# Shaping an antibody Fv against a DUF5071 protein

A helical tryptophan, flanked by tyrosines, marks the antibody's site on this target, a DUF5071 domain-containing protein from Bacillales. All structures and binding effects described here are computed, not measured.

Target sequence: MDHLREYLPKDKHDFESVAVLKGLEREKITELIPNLLEWLRDMNWPIAAEIARLLLRYPEEVIPHLWMVLRSGDEIWKYWCLEYLVGELPRIHFLVFKEELERIANQPTRGEELEEVHSAARRVLEFFGTN

Starting Fv: VH: DVQLQESGPSLVKPSQTLSLTCSVTGDSIKRLHLSWIRKFPGNRLEYMGFVGSEENTYYNPSLKSRISITRDTSKNQYYLDLNSVTTEDTATYYCANFRLNYWGQGTLVTVSA VL: DIVLTQSPATLSVTPGNSVSLSCRASQSIANDLHWYQQKSHESPRLLIKYTSNLLSGIPSRFSGSGSGTDFTLSINSVETEDFGMYFCQQDDTSLYTFGGGTKLEIK

This is the structural model for those sequences.
Amino acid sequence: MDHLREYLPKDKHDFESVAVLKGLEREKITELIPNLLEWLRDMNWPIAAEIARLLLRYPEEVIPHLWMVLRSGDEIWKYWCLEYLVGELPRIHFLVFKEELERIANQPTRGEELEEVHSAARRVLEFFGTN
Amino acid sequence: DVQLQESGPSLVKPSQTLSLTCSVTGDSIKRLHLSWIRKFPGNRLEYMGFVGSEENTYYNPSLKSRISITRDTSKNQYYLDLNSVTTEDTATYYCANFRLNYWGQGTLVTVSA
Amino acid sequence: DIVLTQSPATLSVTPGNSVSLSCRASQSIANDLHWYQQKSHESPRLLIKYTSNLLSGIPSRFSGSGSGTDFTLSINSVETEDFGMYFCQQDDTSLYTFGGGTKLEIK
Repeated sequence: MDHLREYLPKDKHDFESVAVLKGLEREKITELIPNLLEWLRDMNWPIAAEIARLLLRYPEEVIPHLWMVLRSGDEIWKYWCLEYLVGELPRIHFLVFKEELERIANQPTRGEELEEVHSAARRVLEFFGTN
Repeated sequence: DVQLQESGPSLVKPSQTLSLTCSVTGDSIKRLHLSWIRKFPGNRLEYMGFVGSEENTYYNPSLKSRISITRDTSKNQYYLDLNSVTTEDTATYYCANFRLNYWGQGTLVTVSA
Repeated sequence: DIVLTQSPATLSVTPGNSVSLSCRASQSIANDLHWYQQKSHESPRLLIKYTSNLLSGIPSRFSGSGSGTDFTLSINSVETEDFGMYFCQQDDTSLYTFGGGTKLEIK
């Protein structure tokens, strides 16, 4: 694990590290998924969108870690991951989240409502043609 | 659902500033990243840039000295300013979300003397 | 800039026949290639994300394939509503770029 951490971006402008990550073997990059998801805490960070697209190359492997975000209590992180990852998944993998998105859209927690996670969930459900 | 609608002048004179508004309606758009794209005569599409939810911007390097993308969250409006236009800036201008899955209807702007 | 080259520029087809549209990138963009349809006086409509992910509501006669630098949009048994412009778009880098388009028209 310590060897793999040297591949992680050093700061929000480290596009060079992102370029190296794009060339890594599947086995290495999938071990880094939890660390890479940290860059989606704020999609205003310059490298965040490229990291999100990188993660979408591994849609099945990202699913367990997306569940960790959904359970985290960080509503802003949930918002960004719904908009930029769950909403971009192949339909078969999006369906894994459908029931939880319906819960968020219709019965949000107070935090989810305040940070508008319910609105993101509704947009994702509408994009995939589900309610 | 998010709806986007462009508005502004259809005719602008060379050397002036082209100013467009994108009005956004629907559910919460507090964190919407908004992009501007234009389509030239001859069907070439060009990504112009975006503004993020913290007023951060990205601009196409080809436009960087002339473009400004801003927003007013109290009005749910986003703005494109393109300075010093020429006839080469004649295009249909679209606003879209960052994922490019919601587009406005587009507005044709002609730059002519 | 990543240049996307679409070919052919124009493709004439009789409805019922199948077609393939090409998009070639100037460097590898992995799977970060998306396909749009645009009909006259309409906004672009997203058909396919990430090379092969067909969006909900898009007819199954559309499919996408490829990787790296060479990408293909295929339409099996073209229908009359399919005529129009088709664009590829990449977002592998911060500067999104579009292909020059392929016009699909009736033969």

HC and LC mark the binder's heavy and light chains, each numbered sequentially. Residues without a prefix, such as that tryptophan, W80, belong to the target. Each mutant is compared with its parent, the best design so far.

## The heavy-chain loops

Mutant 1. What does HC R99Q do in CDR-H3?

Prediction: It is expected to help, and becomes the parent. Glutamine gives up arginine's salt bridge to E88 but still rests against that residue, keeps the hydrogen bond to the E83 backbone and adds packing with Y84. HC N101 now hydrogen-bonds to E88, which may offset the lost charge pair, while HC N56 loses a hydrogen bond to N44.

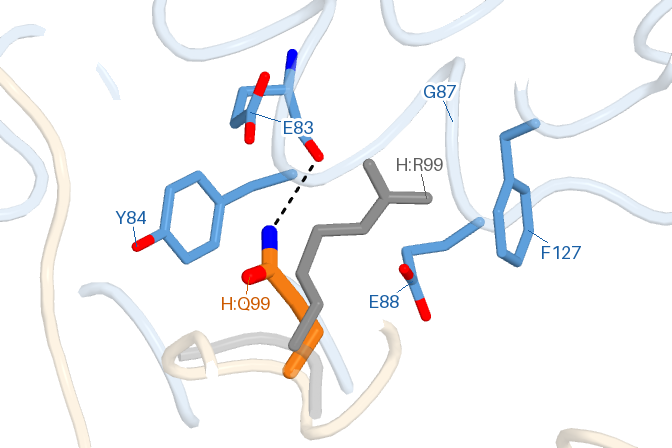
HC R99Q near E83, Y84 and E88, with the old side chain gray, the new one orange and target residues blue. In every panel, a dashed line is a polar contact in that particular model; the description keeps to bonds found in a majority of the models.

Mutant 2. What follows from HC S53N in CDR-H2 with HC F98Q in CDR-H3?

Prediction: The pair is expected to help and is carried forward. Phenylalanine lay against A49 and Y84; glutamine leaves A49 but adds a hydrogen bond to Y84, plausibly suiting that tyrosine's polar hydroxyl. HC N53 trades serine's hydrogen bonds to N44 for packing. Nearby, HC E55 gains a salt bridge to K12, and HC E54 no longer sits close to the like-charged D42. Neither substitution can be credited alone.

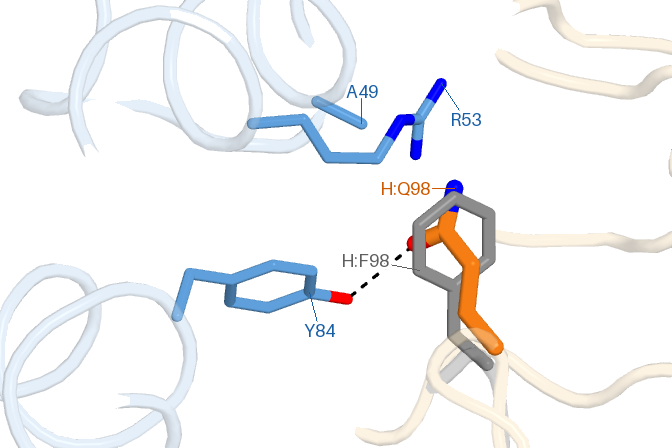
HC F98Q beside A49, R53 and Y84.

Mutant 3. How do HC D27Q and HC S28A fare in CDR-H1?

Prediction: They are expected to hurt badly, so the parent stays. The old residues only graze R123 and E116, respectively. Glutamine brushes Y79 and R123, and alanine has no steady partner. Such faint contacts explain little, though removing an acid near R123 may matter, as may losing the links from HC H33 to Y84 and HC E55 to K12.

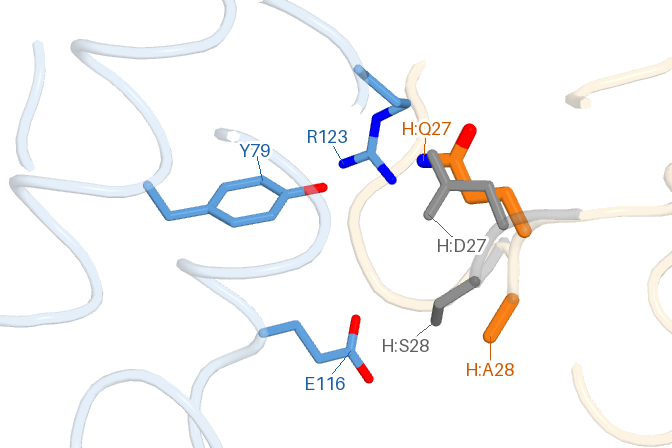
HC D27Q and HC S28A with Y79, E116 and R123.

## Both chains along the target's helices

Mutant 4. What happens with HC N101H in CDR-H3 and LC D91T in CDR-L3?

Prediction: This combination is expected to help and becomes the parent. Like asparagine, histidine hydrogen-bonds to E88 and leans on F127. Threonine keeps the backbone hydrogen bond to R53, with less packing in this model. The contacts offer no clear reason for the gain.

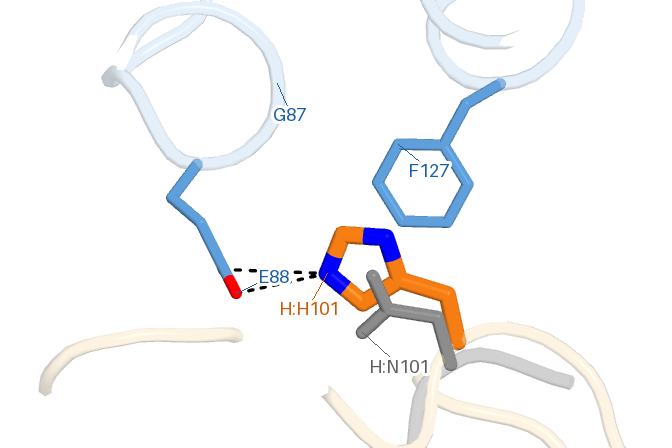
HC N101H near G87, E88 and F127.

Mutant 5. What if CDR-H1 takes HC I29V and HC R31E, and the framework takes LC K49R?

Prediction: Together they are expected to hurt severely and are dropped. The shorter valine loses isoleucine's contact with R123. HC R31 lay against Y79 and W80 and bonded to both the charge and backbone of E115; glutamate retains only W80 and may be repelled by E115. LC R49 keeps the E88 salt bridge and reaches G87 and F127, apparently without making up the loss.

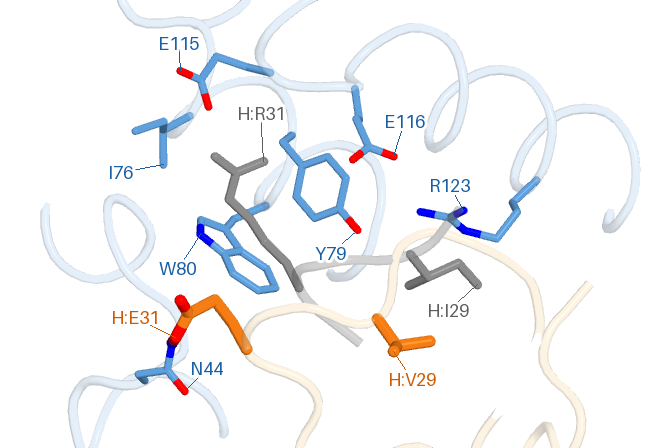
HC R31E and HC I29V among Y79, W80, E115 and R123.

Mutant 6. What is the effect of LC S94Q in CDR-L3?

Prediction: It is expected to make little difference, and the parent is retained. Serine's hydrogen bond to E50 gives way to packing of the longer glutamine against F15 and E50, seemingly an even exchange.

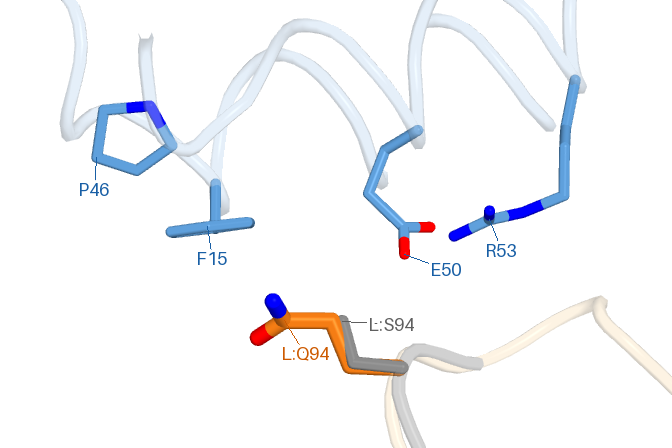
LC S94Q beside F15 and E50.

## Around N44 and W80

Mutant 7. How does HC N56L fare in CDR-H2?

Prediction: No real change is expected, so asparagine stays. Leucine cannot make its hydrogen bond to the M43 backbone, but touches P46 as well as N44. HC N53 gains a backbone hydrogen bond to N44, while HC E55 loses its K12 salt bridge. These shifts appear to cancel.

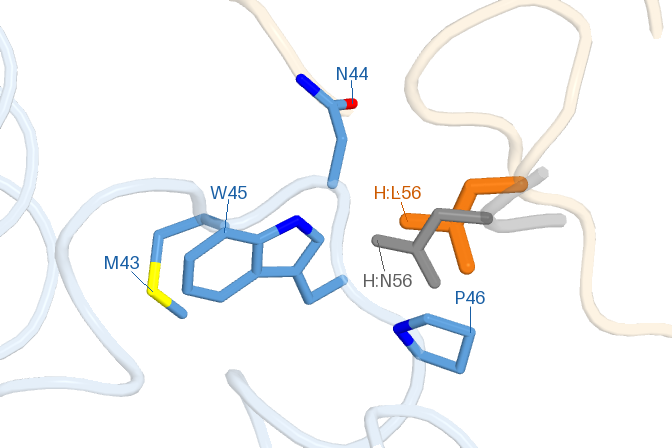
HC N56L with M43, N44, W45 and P46.

Mutant 8. What does HC R31I do in CDR-H1?

Prediction: This substitution is expected to hurt greatly and is discarded. Isoleucine still meets W80 but loses Y79 and the bonds to E115. Glutamate left the same gaps, suggesting that this spot needs arginine's combination of reach and positive charge.

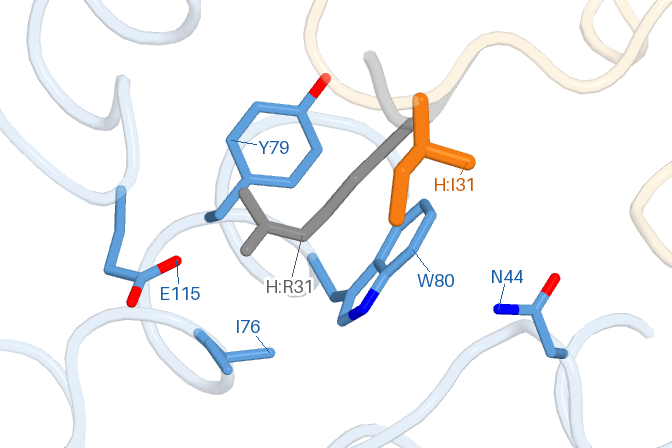
HC R31I near Y79, W80 and E115.

## Across the heavy- and light-chain faces

Mutant 9. What comes of HC K30A in CDR-H1 with LC Y50Q in CDR-L2?

Prediction: The pair is expected to hurt and is not kept. Alanine loses lysine's contact with E116. Tyrosine lay against L56 and E88, whereas glutamine only skims L56. Lost packing on either chain could be responsible.

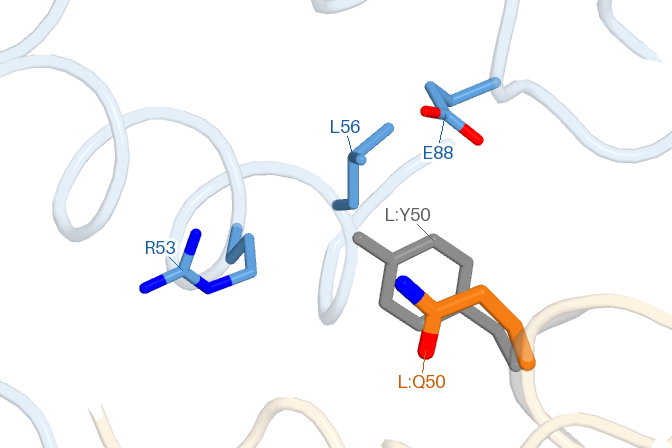
LC Y50Q beside R53, L56 and E88.

Mutant 10. What about HC H33Y in CDR-H1 with LC Y96Q in CDR-L3?

Prediction: These substitutions are expected to hurt, leaving the parent in place. HC Y33 preserves packing with M43, N44 and W80, but replaces histidine's hydrogen bonds to N44 and Y84 with bonding to the N44 backbone. LC Q96 loses the hydrogen bond and packing that tyrosine offered R53. Either loss may contribute.

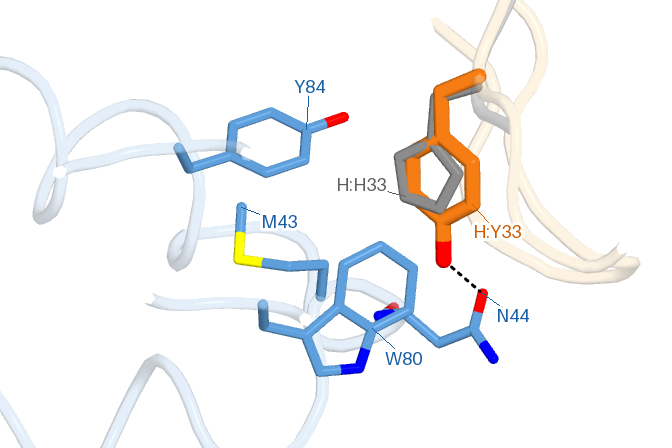
HC H33Y among M43, N44, W80 and Y84.

Mutant 11. How does the design respond to HC Q98I in CDR-H3 and LC N53W in CDR-L2?

Prediction: The combination is expected to hurt and is set aside. Isoleucine touches Y84 but cannot hydrogen-bond to it. Tryptophan extends asparagine's P90 contact to P59 and L89, while LC Y50 loses touch with E88. The added nonpolar contact may not repay these losses, though the substitutions' effects cannot be separated.

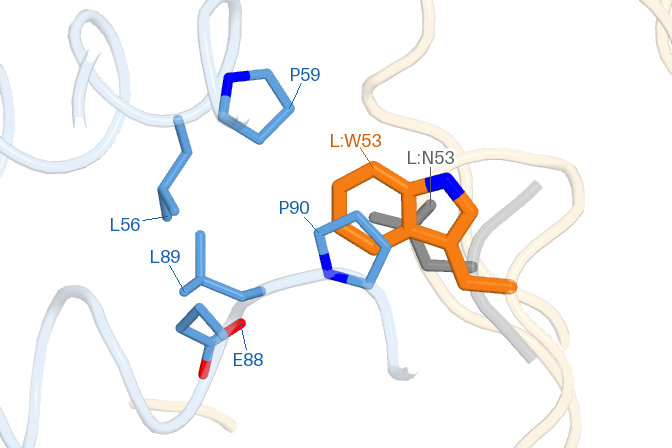
LC N53W near P59, L89 and P90.

Mutant 12. What do LC D32E, LC L55I and LC S94Q do in CDR-L1, CDR-L2 and CDR-L3, respectively?

Prediction: They are expected to help, giving a new parent. Aspartate paired with R57 alone, while the longer glutamate forms salt bridges with both R53 and R57. Isoleucine keeps leucine's contact with F127, and glutamine again exchanges the E50 hydrogen bond for packing with F15 and E50. Since LC S94Q was neutral alone, the added salt bridge is a plausible cause, but no mutant isolates it.

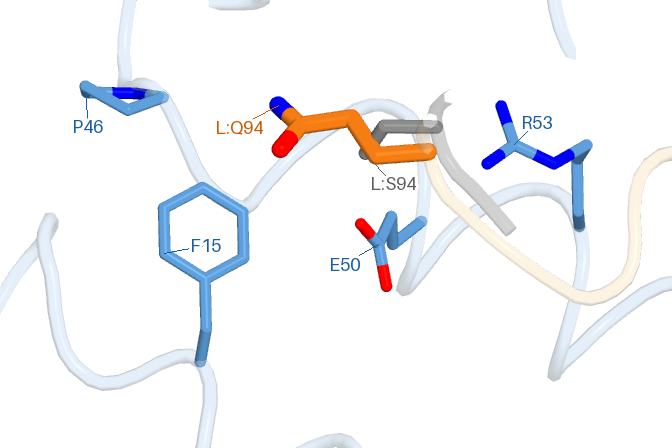
LC S94Q with F15, P46, E50 and R53.

Mutant 13. What results from HC D27G in CDR-H1 and LC T91I in CDR-L3?

Prediction: This pairing is expected to hurt, and the parent stands. In this parent, HC D27 forms salt bridges with R122 and R123. Glycine removes them, and HC I29 and HC K30 lose packing too, perhaps because the loop loosens. Isoleucine meets R53 much as threonine does, so the glycine is the likelier cause.

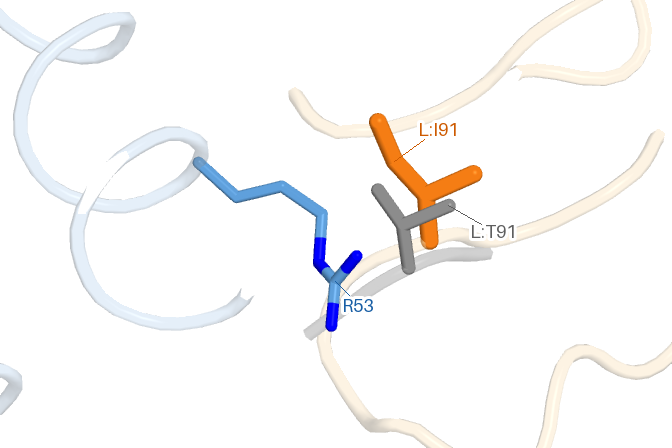
LC T91I beside R53.

Mutant 14. What if HC G52M in CDR-H2 accompanies LC N53K in CDR-L2?

Prediction: They are expected to hurt sharply and are not adopted. Methionine presses against N44, which glycine hardly reached. Lysine goes beyond asparagine's P90 contact, hydrogen-bonding to the backbones of G87, E88 and L89 and touching F128. These richer contacts do not explain the result. Crowding in CDR-H2 might, since HC N56 rearranges and HC E55 loses K12, or lysine's charge may be costly to bury.

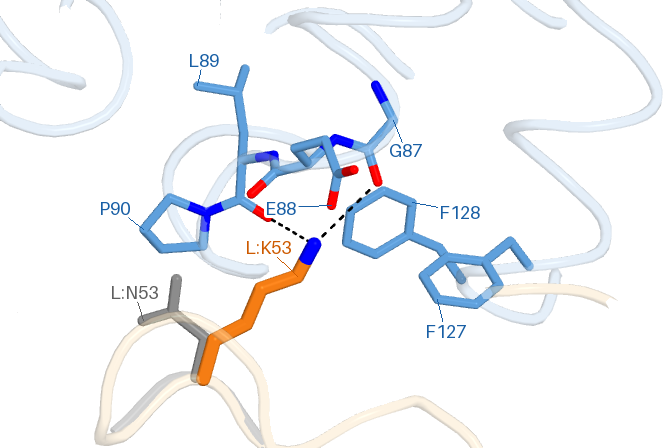
LC N53K among G87, E88, L89, P90 and F128.

Mutant 15. How do HC K30H in CDR-H1 and LC Y50F in CDR-L2 fare?

Prediction: The expected effect is about neutral, so the parent remains. Histidine stays against E116 but loses the backbone hydrogen bond to it. Phenylalanine keeps L56 and also touches E88, suggesting that the ring matters more here than tyrosine's hydroxyl.

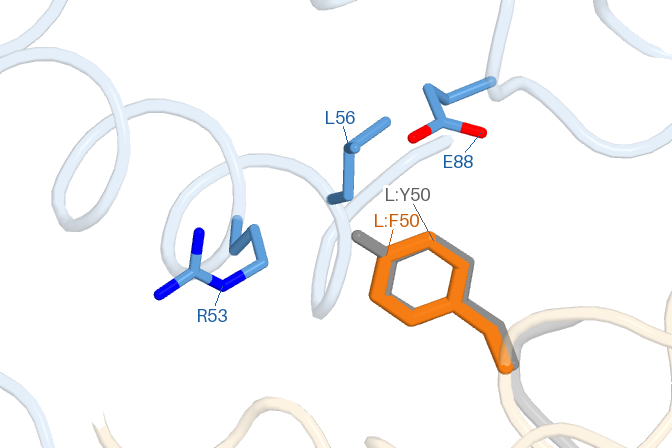
LC Y50F near R53, L56 and E88.

## The whole interface

Mutant 12 is the best design overall, predicted to bind far better than the start and with a confidently modelled interface. It carries HC S53N, HC F98Q, HC R99Q, HC N101H, LC D32E, LC L55I, LC D91T and LC S94Q.

Final Fv: VH: DVQLQESGPSLVKPSQTLSLTCSVTGDSIKRLHLSWIRKFPGNRLEYMGFVGNEENTYYNPSLKSRISITRDTSKNQYYLDLNSVTTEDTATYYCANQQLHYWGQGTLVTVSA VL: DIVLTQSPATLSVTPGNSVSLSCRASQSIANELHWYQQKSHESPRLLIKYTSNLISGIPSRFSGSGSGTDFTLSINSVETEDFGMYFCQQTDTQLYTFGGGTKLEIK

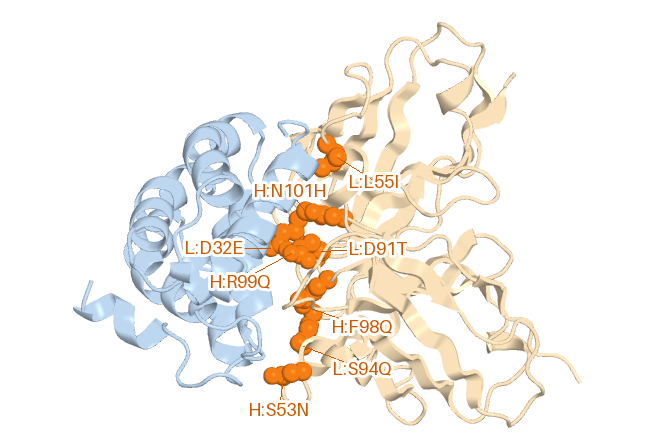
The final complex, with the target pale blue, the binder pale orange and side chains that differ from the start as orange spheres.

The predictions favor a binder that matches this target's charges patch by patch. The clearest case is arginine at HC 31, which spans Y79 and W80 to reach E115. Evidence from combined substitutions supports an acid at HC 27 facing R122 and R123, and glutamate at LC 32 facing R53 and R57.

Around Y84 and E88, they favor polar side chains that both pack and hydrogen-bond: glutamine at HC 98 and HC 99, and histidine at HC 33 and HC 101. Aromatic rings appear to suit LC 50 against L56 and LC 96 against R53, while HC 56 and LC 94 tolerate trading a hydrogen bond for packing.

They disfavor an acidic or short nonpolar residue at HC 31, along with combinations that strip contacts from CDR-H1 or add bulk at HC 52 and LC 53, even when that bulk touches more of the target.